The target was an ArsR family transcriptional regulator from Actinomycetes.

Target sequence: MAFEDPAAEVLAHAAETFGLLASPARLHLVWALAHGDSDVTGLAERVGGALPAVSQHLTKLKLAGLVRSRREGRRQVYFVDDPDVVDVVRLAMDRLTDRRDASHRSDHAAGAARPATRLHGL

Starting binder sequence: SELEEVVKEFEEKFEKFDKLLKELKAYGEGYEKLKKEGEDLKSIKESLDPEEFPNEEELIDQIQEYIYILEYYIPELEEAIEEAKAAQ

In silico complex, binder last:
């Protein structure tokens, strides 16, 4: 069976995307926008950043096509309307949350009254 | 043009902002978070590269957002200066 690697352009584009998301601040912004549209002030308040820094992150995300915006008067309202972007961020977060939950359940299982029984997830 | 008008408004608001930031700093210690954020905004202006944007509309949108941010900081700086004057 023939094996085909992605074109170099596709690899470079994908790598740029992951590079942008490798910032906790930018990841948080995309997560927030996946759950509702917001302007720069609302996003800064939610993620705890200063307006200049949040604006620069949003510019990078918008120029890379990860978020979009619409102008409402003088302000930009940012949004994510690409379900693949949402899915990538959600999957990454769910995976890490599942790992934490499994670790916490393992720690809590030590108190069982039946020492020969070990309950997964409990 | 729309770009020329937006750039002119931006330069005027930035000049006012910069004067206020310098005045606040002249009062000495205090307001370090506001001063830091002001310096960050100056750095962003200094690094603005119009060629980074794919078209004029995107550049205009970005400059409009910077004006919006300046309009946020100008009254904060004015209030901080009045407080600093009162503490003298």
């Amino acid at each position: 069976m023939a094996f085909e690697d992605p074109a170099a352009e596709v690899l470079a584009h994908a790598a740029e995307t992951f590079g942008l998301l490798a910032s906790p601040a930018r990841l948080h912004l995309v997560w927030a926008l996946a759950h509702g549209d917001s302007d720069v002030t609302g996003l800064a308040e939610r993620v705890g950043g200063a307006l200049p820094a949040v604006s620069q992150h949003l510019t990078k995300l918008k120029l890379a096509g990860l978020v979009r915006s619409r102008r409402e008067g003088r302000r930009q309202v940012y949004f994510v309307d690409d379900p693949d972007v949402v899915d990538v961020v959600r999957l990454a977060m769910d995976r890490l949350t599942d790992r934490r939950d499994a670790s916490h359940r393992s720690d809590h299982a030590a108190g069982a009254a039946r020492p020969a029984t070990r309950l997964h997830g409990l | 043009s729309e770009l020329e008008e937006v750039v002119k408004e931006f330069e005027e608001k930035f000049e006012k902002f910069d004067k206020l930031l310098k005045e606040l700093k002249a009062y000495g210690e205090g307001y370090e978070k506001l001063k830091k954020e002001g310096e960050d905004l100056k750095s962003i202006k200094e690094s603005l590269d119009p060629e980074e944007f794919p078209n004029e509309e995107e550049l205009i949108d970005q400059i409009q957002e910077y004006i919006y941010i300046l309009e946020y900081y100008i009254p904060e700086l004015e209030e901080a200066i009045e407080e600093a004057k009162a503490a003298q």

Every structure and binding outcome below is a computed prediction, not a measurement.

## Candidate 1: D61V/Q64T

Carrying D61V/Q64T, the binder was predicted to bind about as well as the starting design, which remained the current lead. On the binder's third helix, D61 had formed a salt bridge with target R71, and Q64 a hydrogen bond with target R74. Valine and threonine simply rested against those arginines, suggesting that neither polar link was essential.

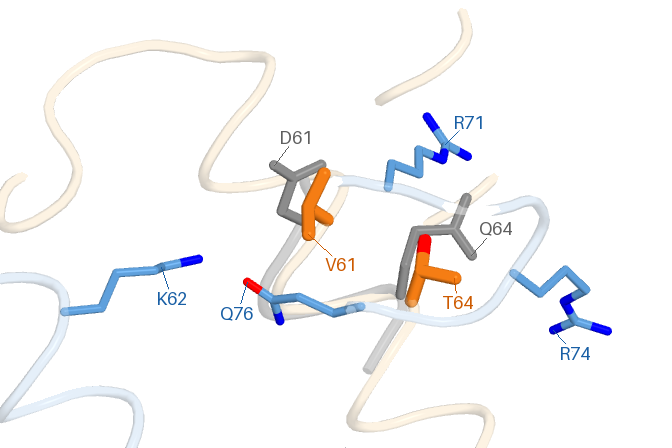
D61V/Q64T near target K62, R71, R74 and Q76, with old side chains in gray, new ones in orange and target residues in blue. In every panel, a dashed line is a polar contact in that particular model; the text follows the consensus of the predictions, so the two can differ.

## Candidate 2: D61N/Y73F

The binder was modified through D61N/Y73F, and its predicted affinity fell. Binder N61 held target R71 by a hydrogen bond in place of the salt bridge. Further along the third helix, F73 kept touching target P52 but left target L51, as did binder I69. Since position 61 had already tolerated losing its charge, poorer hydrophobic cover of L51 was a plausible cause.

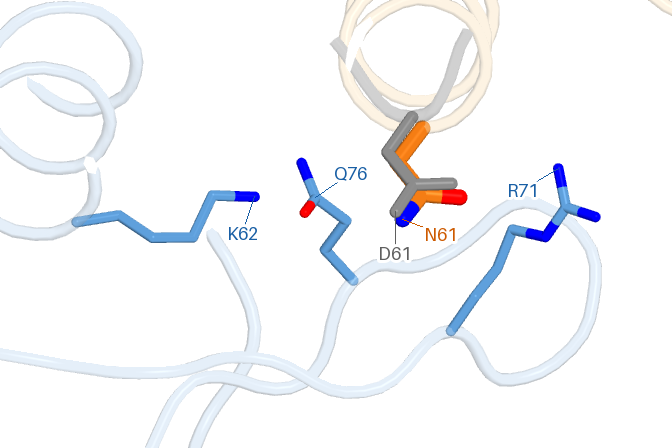
D61N beside target K62, R71 and Q76.

## Candidate 3: E58A/Y68R

Under E58A/Y68R, modelled affinity moved downward. Alanine at binder position 58, on the third helix, removed a salt bridge with target K62. Binder Y68 had hydrogen-bonded to target D39 and lain against target V40, T41, R74 and R75. Arginine kept only the last two, bonding to the R74 backbone but placing one positive charge near another. Binder I69 also lost target L51. Either replacement could have been responsible.

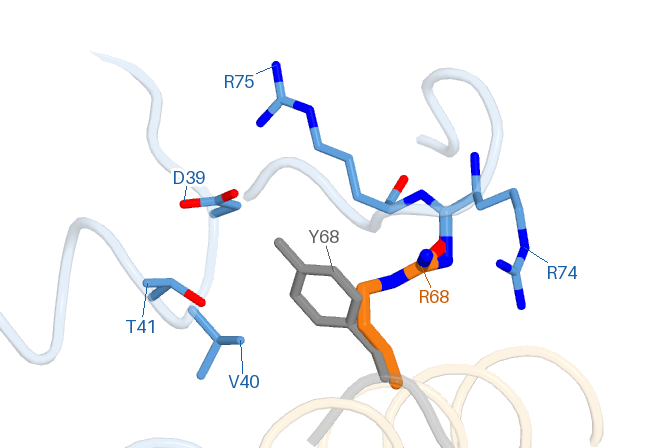
Y68R among target D39, V40, T41, R74 and R75.

## Candidate 4: D40S/Y68F

With the current lead as the baseline, D40S/Y68F kept predicted affinity about level. Binder F68 gave up target D39 and T41 but still lay against target V40, R74 and R75, so the aromatic ring seemed to matter more than its hydroxyl. On the binder's second helix, S40 settled against target P52, which the aspartate had only grazed.

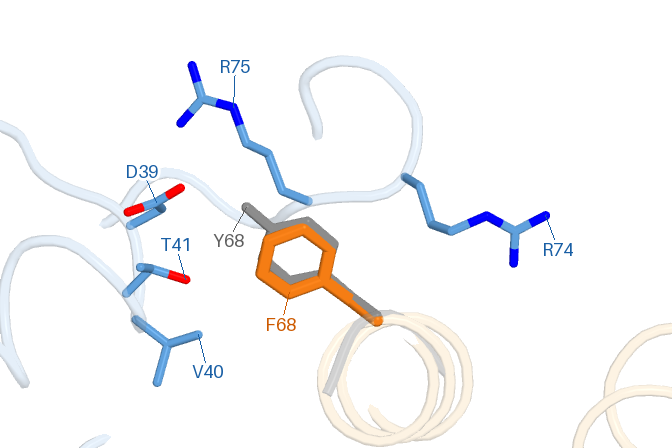
Y68F among target D39, V40, T41, R74 and R75.

## Candidate 5: L41E/I69A

After L41E/I69A, the binder was expected to bind far more loosely. Binder L41, on the second helix, had covered target P52, while I69, on the third, had covered the adjacent target L51. No reliable bound structure emerged, so the new contacts were unknown. Adding a charge and removing bulk at one nonpolar patch probably undermined it, though the two effects could not be separated.

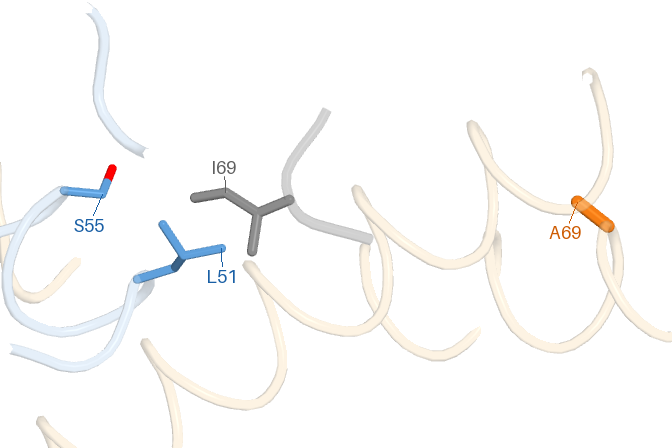
I69A near target L51 and S55, with the variant superimposed on the earlier design's pose.

## Candidate 6: I44Q/E65M

As a result of I44Q/E65M, computed affinity was neither clearly gained nor lost. Binder I44, on the second helix, had leaned on target P52 and Q56; glutamine stayed against Q56 and hydrogen-bonded to target S55 and the P52 backbone. On the third helix, binder M65 lost the glutamate's hydrogen bonds to target S55 and Y78 but fitted against both residues and target V40. That packing, or the glutamine's new bonds, may have offset the loss.

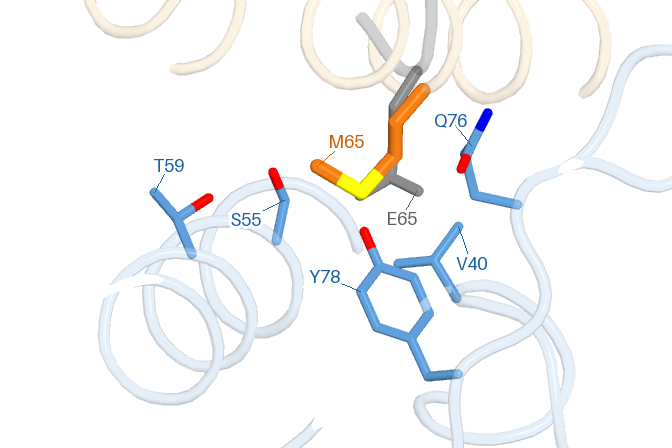
E65M among target V40, S55, T59, Q76 and Y78.

## Candidate 7: I69N/Y73F

Carrying I69N/Y73F, the binder was predicted to bind far worse than the current lead. Both original residues had touched target L51, with Y73 also reaching target P52, and the variant could not be placed on the target with confidence. Y73F had accompanied a smaller decline in candidate 2, which cast suspicion on the polar asparagine facing a leucine, without isolating it.

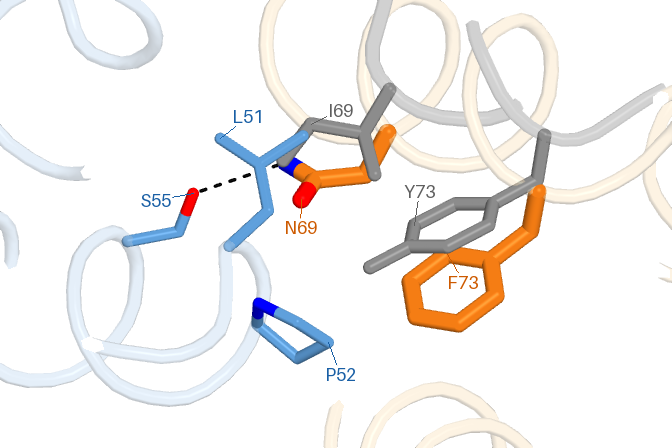
I69N/Y73F beside target L51, P52 and S55.

## Candidate 8: E9D/Q62D

The binder was altered through E9D/Q62D, and its modelled affinity held roughly steady. On the first helix, the shorter D9 no longer made the salt bridge to target R74. On the third, D62 preserved the glutamine's hydrogen bond to target T59, though not its packing there. The bridge appeared dispensable, although new contacts elsewhere, including binder I69 with target P52, may have compensated.

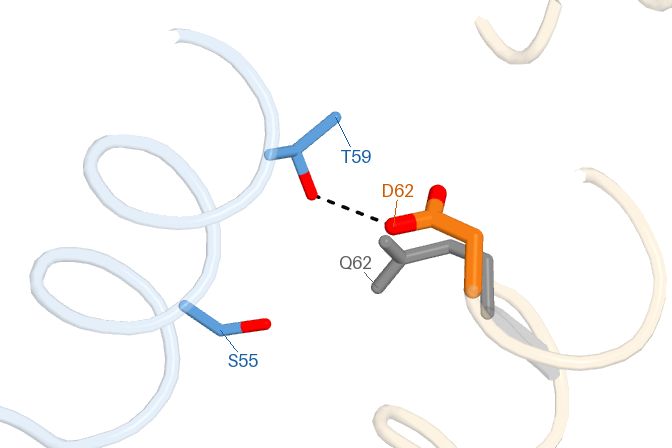
Q62D beside target S55 and T59.

## Candidate 9: L41M/E65K

Under L41M/E65K, predicted affinity dropped sharply, and no dependable pose was found. Binder L41 had rested on target P52, and binder E65 had hydrogen-bonded to target S55 and Y78. Methionine kept position 41 nonpolar, whereas lysine reversed a charge facing an arginine-rich surface. As neutral M65 had been tolerated, the positive charge seemed the likelier problem, but L41M could not be cleared.

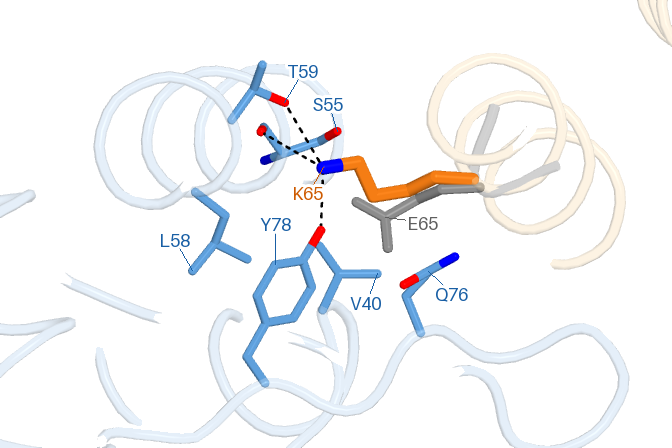
E65K among target V40, S55, L58, T59, Q76 and Y78.

## Candidate 10: L41H/E52L

Relative to the current lead, L41H/E52L lowered computed affinity. Binder H41 lost the leucine's contact with target P52 and found no stable substitute. Position 52, in a binder loop, only brushed target L63 before and after. The lost nonpolar contact with the proline was therefore the more likely explanation.

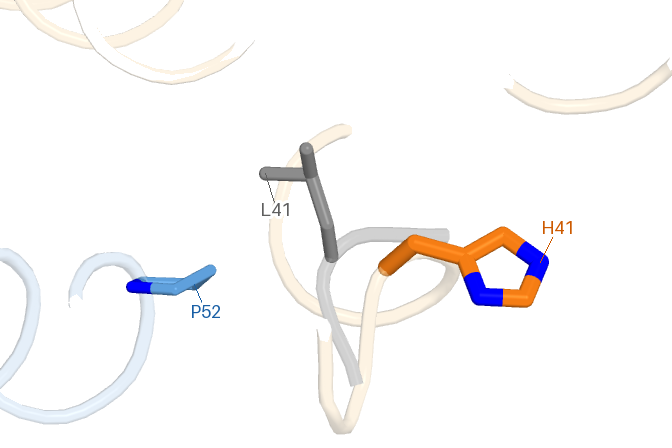
L41H near target P52.

## Candidate 11: E71D/Y72V

After E71D/Y72V, the binder was expected to bind much as before. Shortening E71 on the third helix removed its salt bridge with target R74, and binder I67 and Y68 also left that arginine. Binder V72 still reached target L51, as the tyrosine had. These R74 contacts thus looked expendable, and a modest hydrophobic side chain seemed sufficient at position 72.

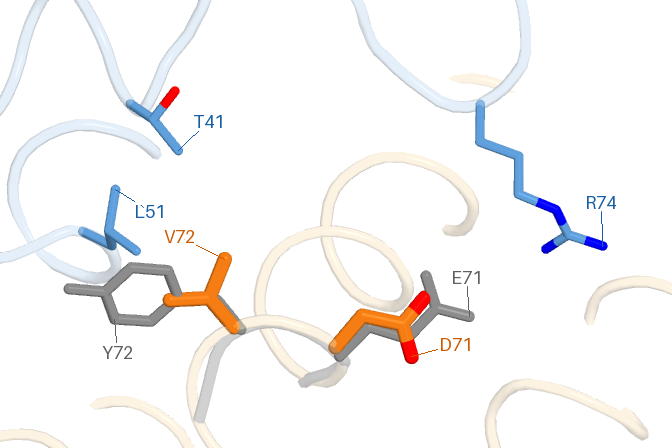
E71D/Y72V near target T41, L51 and R74.

## Candidate 12: Y68R/Y72M

As a result of Y68R/Y72M, the binder lost predicted affinity, and the starting design was still the current lead. Binder M72 maintained contact with target L51. Binder R68 formed a salt bridge with target D39, but left target V40 and T41 and sat near the positive target R75. As in candidate 3, binder I69 lost target L51 and binder E65 lost its hydrogen bond to target S55. The repeated pattern pointed to Y68R, though it was never tried alone.

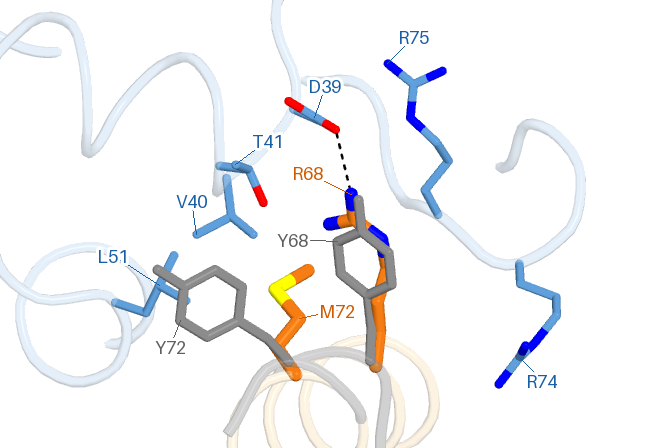
Y68R/Y72M among target D39, V40, T41, L51, R74 and R75.

## Candidate 13: Y31H/I44A

Carrying Y31H/I44A, the binder was predicted to bind better and became the current lead. Position 31, in a binder loop, had no lasting target contact as either residue. Binder A44 kept target Q56 but released target P52, while binder D61 gained a salt bridge with target K62. The smaller side chain may have let the helices settle differently, but the contacts did not clearly explain the gain or assign it to one replacement.

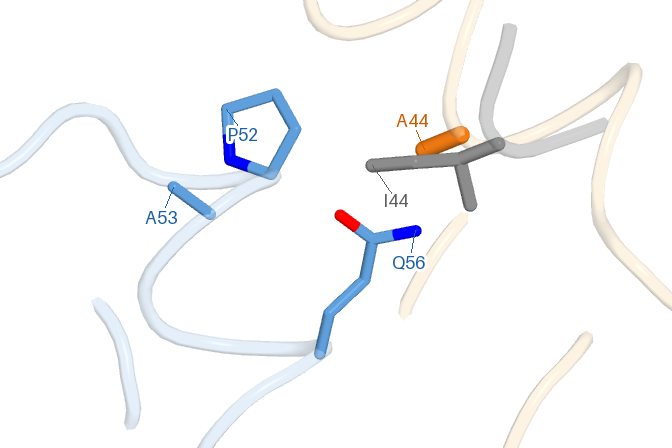
I44A beside target P52, A53 and Q56.

## Candidate 14: E58A/Y72A

The new lead was modified through E58A/Y72A, and its modelled affinity fell steeply. Neither alanine held on to the target: position 58 lost its salt bridge with target K62, and position 72 its contact with target L51. Binder F53 also came away from target T59. Alanine was apparently too short to reach L51 as valine and methionine had, though the missing bridge could also have contributed.

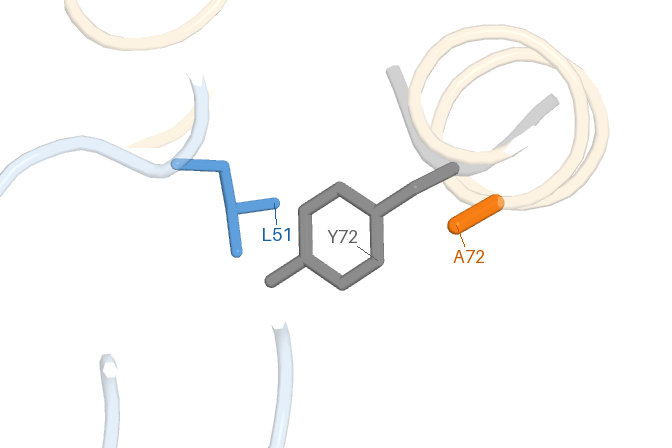
Y72A near target L51.

## Candidate 15: S47V/I60W

Under S47V/I60W, computed affinity moved far downward. Binder S47, on the second helix, had hydrogen-bonded to target Q56, which valine could touch but not bond to. On the third helix, the bulky W60 pressed against target R71, which isoleucine had scarcely reached, and binder E2 lost its salt bridge to that arginine. The lost hydroxyl, crowding at R71 or both may have caused the decline.

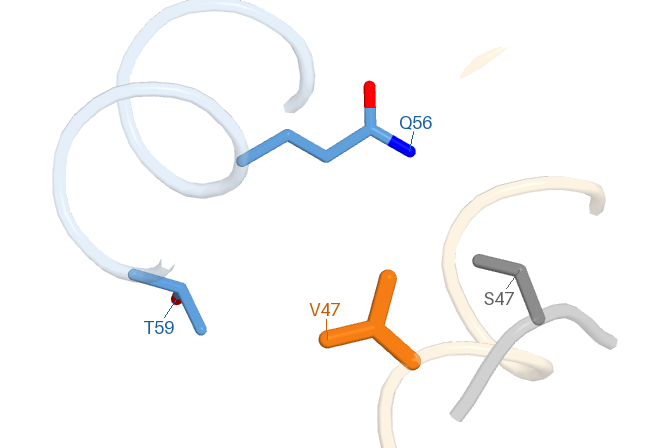
S47V near target Q56 and T59, with the old binder superimposed on the new pose.

## Candidate 16: D40V/Q64L

With the current lead as the baseline, D40V/Q64L raised predicted affinity, and both replacements were kept. In that lead, binder D40 had touched target P52; valine covered target A50 as well. Binder Q64 had only skimmed target R71 and R74, whereas leucine lay against R71. Binder I69 gained target P52, although binder Y73 left target L51. Both replacements plausibly improved nonpolar packing, on the alanine and proline and along the arginine's carbon chain, but their shares were unresolved.

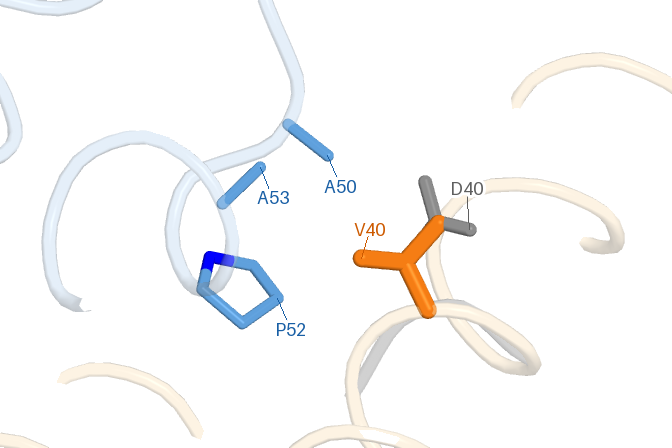
Binder D40V beside target A50, P52 and A53.

## Final design

The best design was candidate 16, carrying Y31H/D40V/I44A/Q64L. It was predicted to bind far better than the start, and its interface was modelled with confidence.

Final binder sequence: SELEEVVKEFEEKFEKFDKLLKELKAYGEGHEKLKKEGEVLKSAKESLDPEEFPNEEELIDQILEYIYILEYYIPELEEAIEEAKAAQ

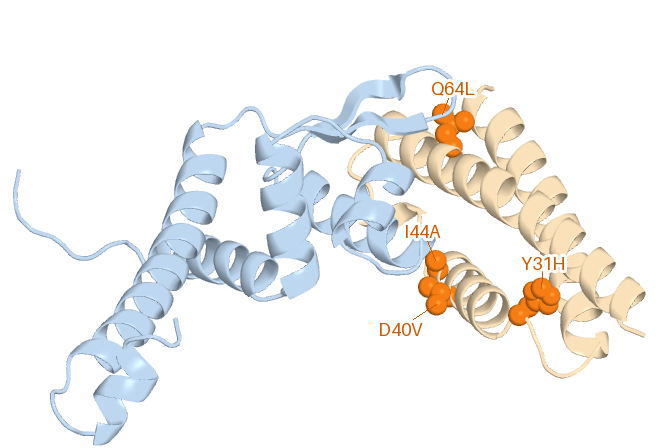
The whole final complex, with the target in pale blue, the binder in pale orange and side chains that differ from the start as orange spheres.

## What the predictions favored

The predictions favored hydrophobic cover over target A50, L51 and P52, supplied by binder V40, L41, I69, Y72 and Y73. Every candidate that replaced L41, I69 or Y73 fared worse, while position 72 accepted valine. Binder position 68 suited an aromatic ring against target V40 and R75. Alanine at 44 and leucine at 64 each belonged to an improving pair.

Among polar contacts, the favored design kept binder S47 on target Q56, binder E58 on target K62, binder Q62 on target T59, and binder E65 on target S55 and Y78, although aspartate was tolerated at 62 and methionine at 65. Individual salt bridges to target R74 appeared optional.

Because replacements came in pairs, the cautions remained inferences. The predictions argued against positive charge at binder positions 65 and 68, polar residues at 41 and 69, alanine at 58, 69 or 72, and the combination of valine at 47 with tryptophan at 60.